The starting design is an antibody Fv that sits against a largely helical face of its target, a DUF3606 domain-containing protein from Fluviicola. Its heavy chain covers a mostly hydrophobic patch, while its light chain meets a charged stretch alongside. All structures and binding outcomes here are computed predictions, not measurements.

Starting design: VH: QVQLQQPGSELVRPGASVKLSCKASGYTVTEYMTHWVKQRPGQGLEWIGNIFPGVGLINYNEKFKRKATLTVDTSSNTAYMELSSLTSEDSAVYFCTVDFTKYWGQGTSVTVSS VL: DVVMTQTPLSLPVSLGDQASISCRSSQSLVSGDGDNYLHWYLQKPGQSPKLLIYKASNRASGVPDRFSGSGSGTDFTLKISRVEAEDLGVYFCSQALKSPRTFGGGTKLEIK

Target: MIHDQINKPRVDIHSKTNISYWSSELKCSEEELLYCISKVGSSVIAIESYLHMNKSLLQVWSTRNIAI

Here is the predicted structure of the unmutated complex.
């Protein structure tokens, strides 16, 4: 039980099945998942926190920095 | 101002390779995904793949995995696509785009001539 | 791969007409948080495609309000309330939920 709380899940960016699984679990697109990873690394907990605070900002970041 | 600059045309022989450039200005190429798209007359649009230097990842459409090689040169802020073992089926216009926004290169027309 | 089916393939109009283009996907494009990863592009003659509508209904920067997108899940519609000459070209829908990105076959908007 305590060992499991130390071992936090991470996204394997080189696994298509892992990218597909975690984008579905985190309720985002595969490309959005990769943008999160570029910002906070591959820890699922860090990505989830980032998405919770920043999902609309991710959309704005993609369009604002490159003006849609 | 955001721009992606591509050469207008390339004439190449069957069996050869060609390296297409996509020079970015107005943004840093390593911070975004650069996508490549193929368009043949009457064939619509096909996604070739993308390169995302920020996570060190290159994704290919399986159809193009043995045809295309994507790279980025950060010092020149330029993305590249190399097409190998060219055949007449590779004759097309090839576009680069950043994040599939309104910003696309003008396209490079590749003609494979026997 | 997610298959995108566009209708009609050709849409002849008179200037000032309303135009309507349909796009259907083989899989749902809605994510678990309710966003639809369906985008529309316009390719004018001799030009590259340009983003017109993102996430089914949001106009890209600089796109006039005569363009509107609607739909959810697998069935999507692009409408142009009053066609102008600058609107002529080929319209593509695309899905961005799953790799590889895929496109509809295109709809050519042209003068009768």
């Amino acid at each position: 039980m305590i060992h499991d709380q130390i071992n936090k899940p991470r996204v394997d960016i080189h696994s298509k099945t892992n990218i597909s699984y975690w984008s579905s679990e985190l309720k985002c697109s595969e490309e959005e998942l990769l943008y999160c990873i570029s910002k906070v690394g591959s820890s699922v907990i860090a990505i989830e926190s980032y998405l919770h605070m920043n999902k609309s900002l991710l959309q704005v970041w993609s369009t604002r920095n490159i003006a849609i | 101002q955001v721009q992606l600059q591509q050469p207008g045309s390339e004439l190449v022989r069957p069996g050869a390779s060609v390296k297409l450039s996509c020079k970015a200005s107005g943004y840093t190429v390593t911070e975004y995904m650069t996508h490549w798209v193929k368009q043949r007359p009457g064939q619509g649009l096909e996604w070739i793949g993308n390169i995302f230097p920020g996570v060190g990842l290159i994704n290919y459409n399986e159809k193009f995995k043995r045809k295309a090689t994507l790279t980025v040169d950060t010092s020149s802020n330029t993305a590249y696509m190399e097409l190998s073992s060219l055949t007449s089926e590779d004759s097309a216009v090839y576009f680069c785009t950043v994040d599939f926004t309104k910003y696309w290169g003008q396209g490079t027309s590749v003609t494979v001539s026997s | 791969d997610v298959v995108m089916t566009q209708t009609p393939l050709s849409l002849p109009v008179s200037l000032g007409d309303q135009a309507s283009i349909s796009c259907r996907s083989s899989q749902s494009l809605v994510s678990g948080d309710g966003d639809n990863y369906l985008h529309w592009y316009l390719q004018k003659p001799g030009q590259s495609p340009k983003l017109l509508i993102y996430k089914a209904s949001n106009r890209a920067s600089g796109v006039p309000d005569r363009f509107s997108g609607s739909g959810s899940g697998t069935d999507f519609t692009l409408k142009i309330s009053r066609v102008e000459a600058e609107d002529l070209g080929v319209y593509f829908c695309s899905q961005a939920l799953k790799s590889p990105r895929t496109f509809g076959g295109g709809t050519k908007l042209e003068i009768k």

Binder residues carry H: or L: for the heavy or light chain and are numbered sequentially along each. Target residues have no prefix.

H:Met33, H:Phe52, H:Val55 and H:Leu57 gather around the target's Leu34, Tyr35 and Ser38, while H:Tyr32 and CDR-H3 reach Ile66. On the light chain, L:Arg101 forms a salt bridge with Glu31, as L:Lys55 does with Glu32. Each round mutates the parent sequence, meaning the best design so far.

## Round 1: L:Arg101

Mutating L:Arg101 to Pro puts the design far behind the parent sequence in the prediction. This CDR-L3 arginine pairs with Glu31, and the mutant cannot be placed reliably on the target. Proline removes the positive charge and constrains the backbone, so either effect could be responsible.

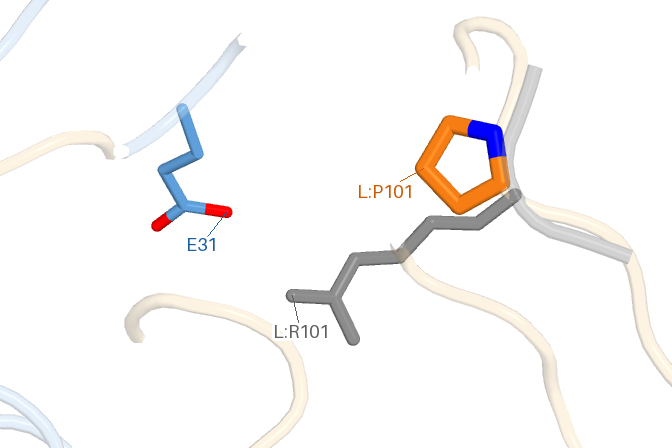
L:Arg101 to Pro beside Glu31, with the old side chain gray, the new one orange and the target blue. Here and below, any dashes link polar atoms that lie close in one sampled model; only those that persist from model to model count as bonds in the text.

## Round 2: L:Gly32

L:Gly32 to Glu makes a much poorer predicted binder. The CDR-L1 glycine only grazes Lys27, and although glutamate might seem a natural partner for lysine, no convincing binding mode emerges. The loop may need glycine's flexibility, or may not tolerate another acid near L:Asp33 and L:Asp35.

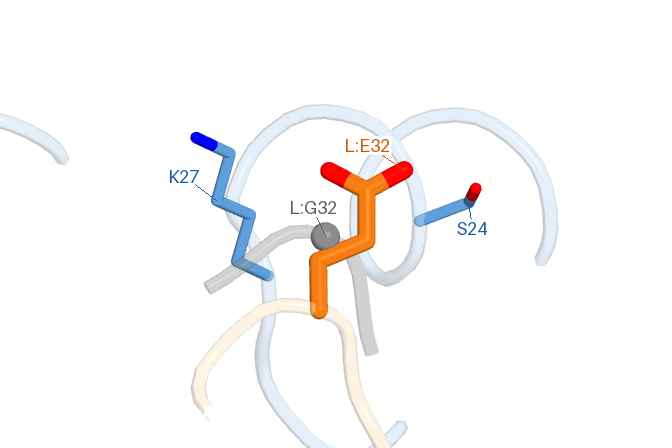
L:Gly32 to Glu, shown with the target's Ser24 and Lys27.

## Round 3: H:Tyr32

Changing H:Tyr32 to Arg leaves the prediction about level, so the parent sequence stays. In CDR-H1, tyrosine rests against Tyr35, Asn65 and Ile66. Arginine keeps Tyr35 and Ile66, suggesting that its long side chain can stand in for much of the ring.

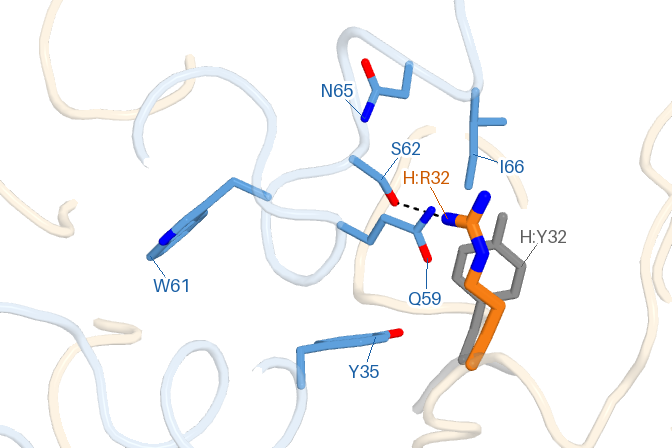
H:Tyr32 to Arg among target residues including Tyr35, Asn65 and Ile66.

## Round 4: H:Leu57

With H:Leu57 mutated to Asp, the design falls far behind in the prediction. The CDR-H2 leucine lies against Leu34, whereas the mutant has no dependable placement. A likely reason is the cost of stripping water from a charged group beside a hydrophobic side chain.

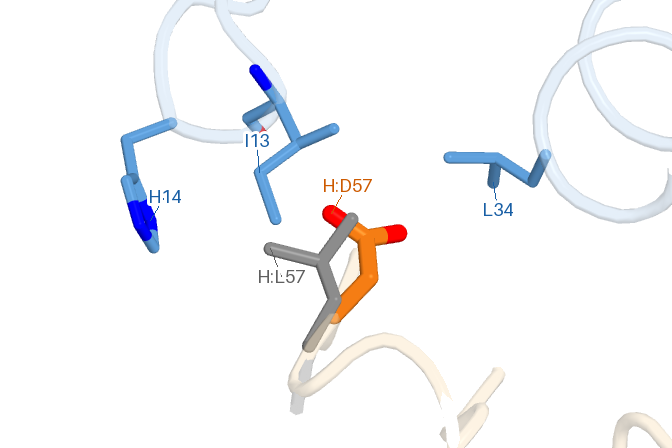
H:Leu57 to Asp near the target's Ile13, His14 and Leu34.

## Round 5: H:Phe52

H:Phe52 to Tyr yields a poorer predicted binder. Phenylalanine in CDR-H2 spans Leu34, Tyr35 and Ser38, but tyrosine retains only Ser38. The added hydroxyl probably needs room or a polar partner, shifting the ring off the hydrophobic part of the helix.

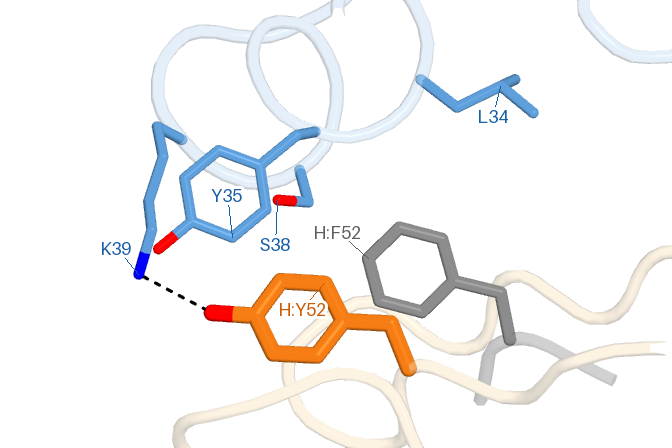
H:Phe52 to Tyr with the target's Leu34, Tyr35, Ser38 and Lys39.

## Round 6: L:Ser61

The prediction hardly moves when L:Ser61 becomes Ile, and the mutation is dropped. Neither residue at this CDR-L2 position holds a consistent target contact, so the extra hydrophobic bulk apparently has nothing to cover. Elsewhere, H:Tyr103 loses touch with Ile66 at no evident cost.

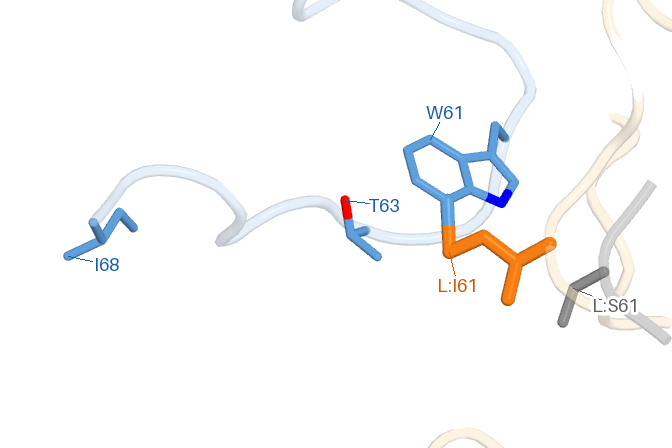
L:Ser61 to Ile, with the target's Trp61, Thr63 and Ile68.

## Round 7: H:Tyr32 and L:Asp35

Together, H:Tyr32 to Trp and L:Asp35 to Ser come out behind in the prediction. Tryptophan keeps Tyr35 but trades Asn65 and Ile66 for Trp61. In CDR-L1, serine gives up the aspartate's salt bridge to the target's Lys55 and its hydrogen bond to Gln59, with nothing lasting in return. Either mutation could account for the decline.

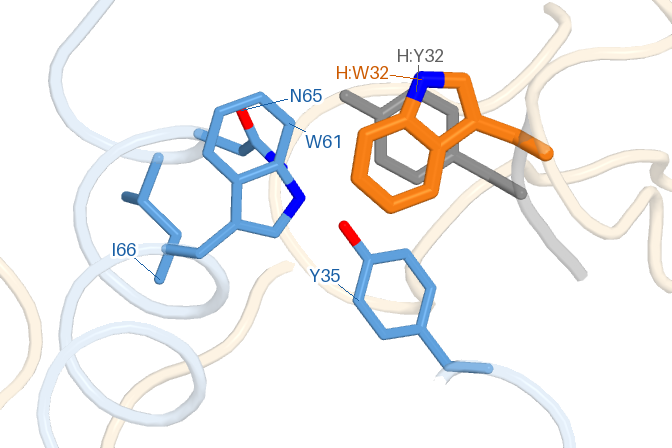
H:Tyr32 to Trp amid the target's Tyr35, Trp61, Asn65 and Ile66.

## Round 8: L:Ala60

L:Ala60 to Val roughly ties with the parent sequence in the prediction and is not kept. This CDR-L2 position has no persistent target contact before or after. H:Tyr103 shifts from Ile66 to Asn65, seemingly an even exchange.

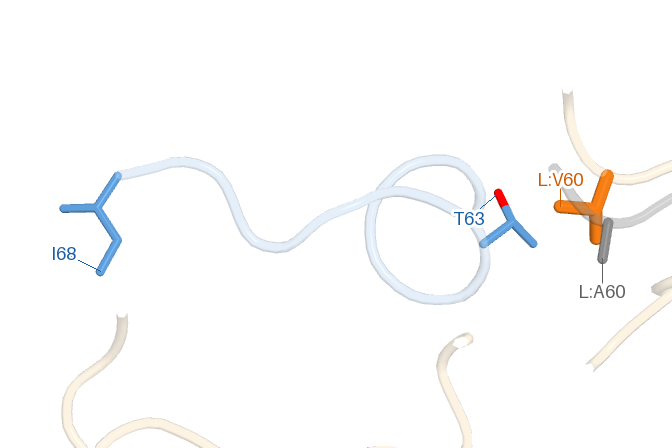
L:Ala60 to Val, shown with the target's Thr63 and Ile68.

## Round 9: H:Leu57

H:Leu57 to Ser comes out ahead in the prediction and enters the parent sequence. Serine still touches Leu34, while nearby H:Val55 gains Ile13 and Leu34, and L:Tyr54 reaches Gln59. A smaller residue may let CDR-H2 settle closer. Since serine is also polar, aspartate's trouble here was probably its charge rather than the loss of leucine.

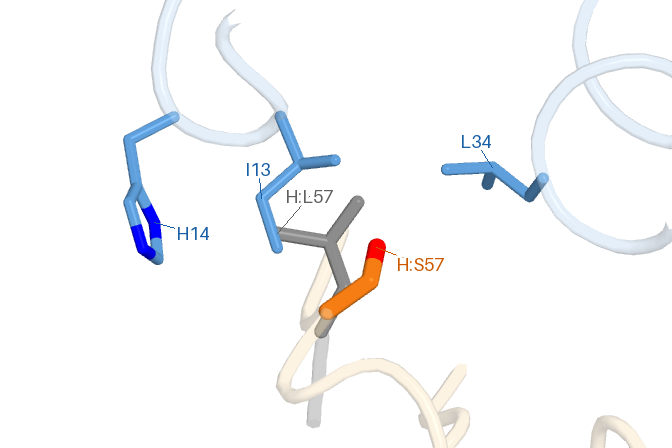
H:Leu57 to Ser beside the target's Ile13, His14 and Leu34.

## Round 10: L:Ser31

Mutating L:Ser31 to Thr gives a better predicted binder, which becomes the parent sequence. Serine in CDR-L1 only brushes Lys27, but threonine sits against it, and L:Tyr37 picks up Cys28. Threonine keeps the hydroxyl and adds a methyl group, which plausibly fills a gap along the lysine's hydrocarbon stem.

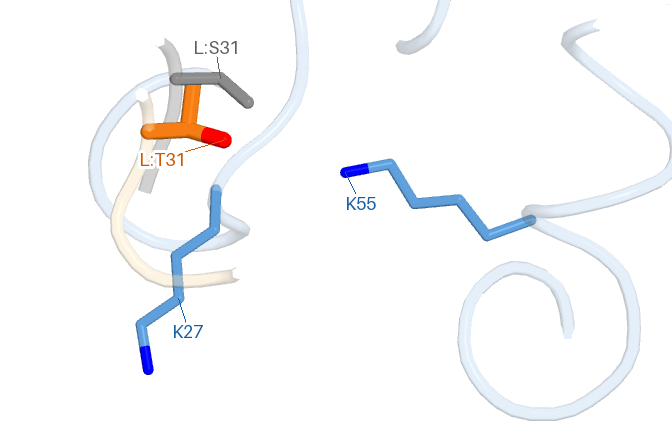
L:Ser31 to Thr with the target's Lys27 and Lys55.

## Round 11: H:Met33 and H:Val55

Pairing H:Met33 to Tyr with H:Val55 to Ala leaves the design behind in the prediction. Methionine touches Glu31 and Leu34, while tyrosine meets Tyr35 instead. Alanine keeps Ser38 but loses valine's reach to Ile37.

H:Phe52 and H:Ser57 also come off Leu34. The light chain gains contacts with Ser20, Lys27 and Glu30 but loses a hydrogen bond to the target's Lys55. Uncovering Leu34 is a plausible cause, though neither mutation can be blamed individually.

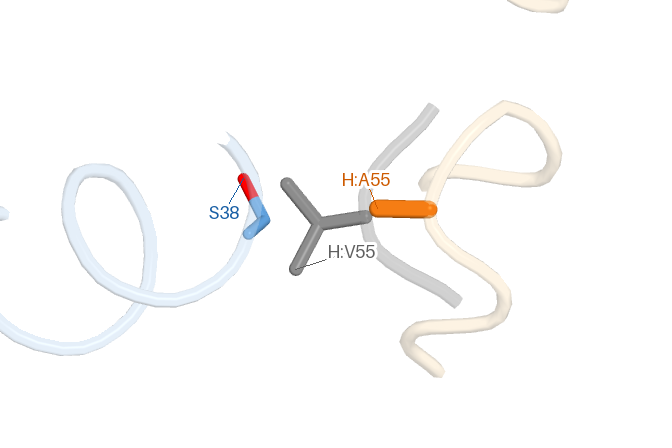
H:Val55 to Ala near the target's Ser38, with the old binder overlaid on the new pose.

## Round 12: H:Phe52

H:Phe52 to Leu is about even in the prediction, so phenylalanine stays. Leucine holds Leu34 and Tyr35 and lets go of Ser38, while H:Asp99 and the H:Met33 backbone gain hydrogen bonds to Tyr35. Set beside the tyrosine variant, this suggests that covering Leu34 and Tyr35 matters more than having an aromatic ring.

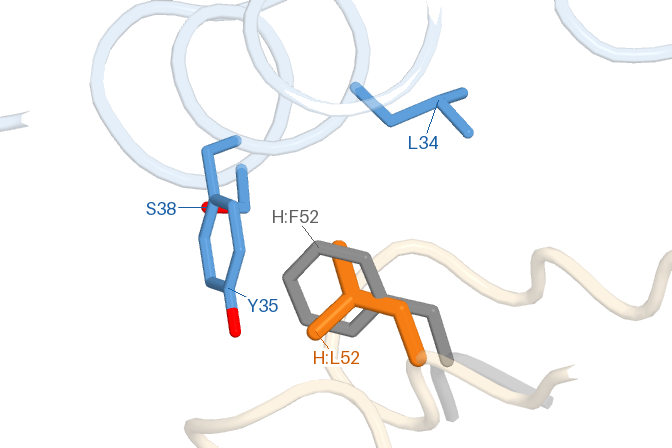
H:Phe52 to Leu with the target's Leu34, Tyr35 and Ser38.

## Round 13: L:Ser61

L:Ser61 to Gly makes no real difference to predicted binding and is not carried forward. Neither residue engages the target consistently, although L:Asp33 gains a contact with Lys27. With isoleucine also neutral, side-chain size seems unimportant here.

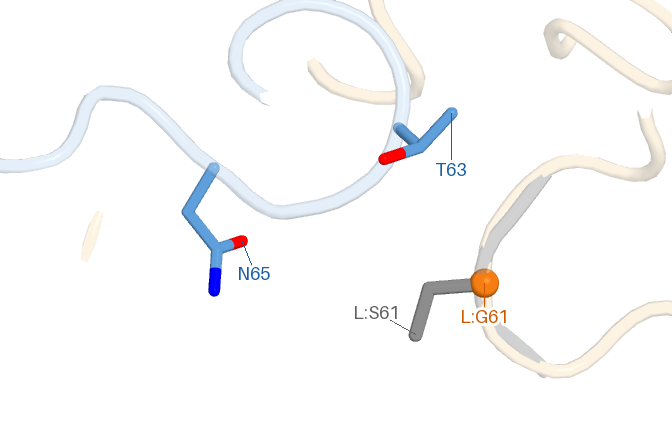
L:Ser61 to Gly, shown with the target's Thr63 and Asn65.

## Round 14: H:Tyr32

Switching H:Tyr32 to His gives a comparable predicted binder, leaving the parent sequence unchanged. In the current parent sequence, tyrosine has no stable hold on the target, and histidine merely skims Tyr35, Trp61 and Ile66. Little appears to be lost or gained.

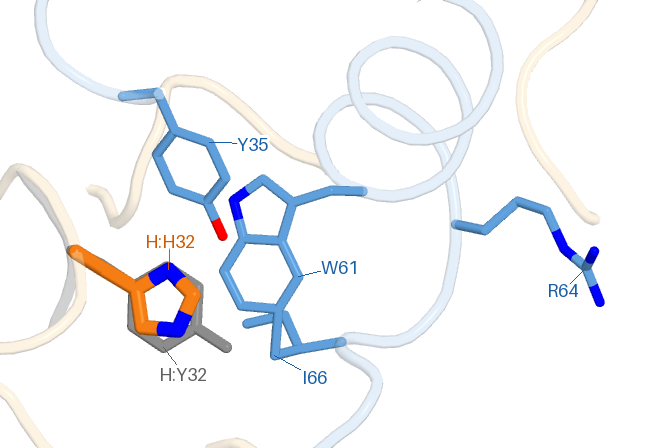
H:Tyr32 to His near the target's Tyr35, Trp61, Arg64 and Ile66.

## Round 15: H:Phe100 and L:Tyr37

H:Phe100 to His combined with L:Tyr37 to His comes out ahead in the prediction, and both are kept. In CDR-H3, phenylalanine scarcely reaches Ser62, whereas histidine nestles against Tyr35 and Trp61. H:Tyr32 and H:Met33 also regain Tyr35, the latter with a backbone hydrogen bond.

In CDR-L1, histidine retains Ser29 but loses the tyrosine's contact with Cys28 and its hydrogen bonds to the target's Glu32 and Lys55. L:Lys55 also leaves Gln59. A closer fit around Tyr35 may outweigh those losses, but the mutations' separate effects are unknown.

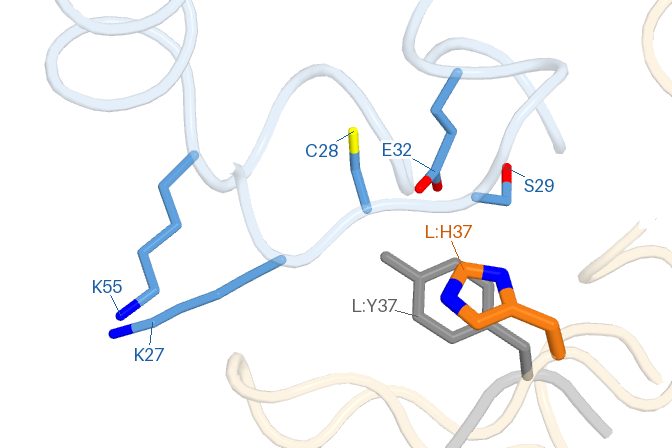
L:Tyr37 to His with the target's Lys27, Cys28, Ser29, Glu32 and Lys55.

## What the predictions favor

The best design carries H:Leu57 to Ser, L:Ser31 to Thr, H:Phe100 to His and L:Tyr37 to His. It is a far better predicted binder than the starting design, although confidence in its modelled interface is moderate.

Final design: VH: QVQLQQPGSELVRPGASVKLSCKASGYTVTEYMTHWVKQRPGQGLEWIGNIFPGVGSINYNEKFKRKATLTVDTSSNTAYMELSSLTSEDSAVYFCTVDHTKYWGQGTSVTVSS VL: DVVMTQTPLSLPVSLGDQASISCRSSQSLVTGDGDNHLHWYLQKPGQSPKLLIYKASNRASGVPDRFSGSGSGTDFTLKISRVEAEDLGVYFCSQALKSPRTFGGGTKLEIK

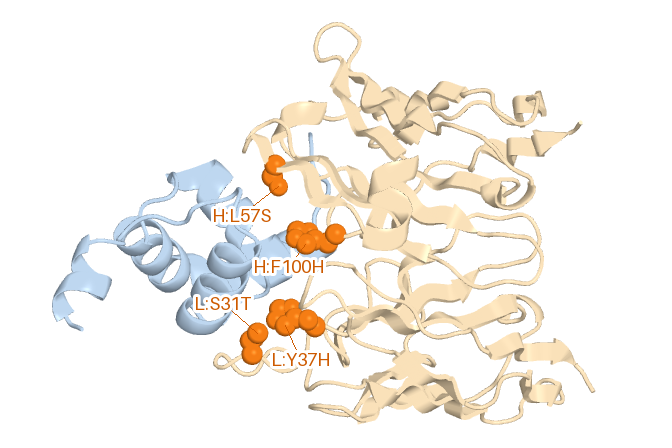
The final complex, with the target pale blue, the binder pale orange and the mutated side chains as orange spheres.

The predictions favor uncharged, closely fitting cover over the target's Leu34 and Tyr35. H:Met33, H:Phe52 and H:Val55 supply the hydrophobic surface, with leucine serving about as well as H:Phe52, and small, neutral H:Ser57 sits alongside. H:His100 extends that cover to Trp61, though its benefit is seen only together with L:His37. H:Tyr32 tolerates arginine or histidine.

Along the charged stretch from Lys27 to Glu32, the favored design sets compact L:Thr31 against Lys27, makes backbone hydrogen bonds to Glu30 through L:Leu97 and L:Ser99, and keeps positive L:Arg101 and L:Lys55 opposite Glu31 and Glu32.

The predictions argue against acids in place of H:Ser57 or L:Gly32, proline in place of L:Arg101, a hydroxyl on H:Phe52, and combinations that pull the heavy chain off Leu34. Mutations at L:Ala60 and L:Ser61, outside the contact surface, offer no predicted gain.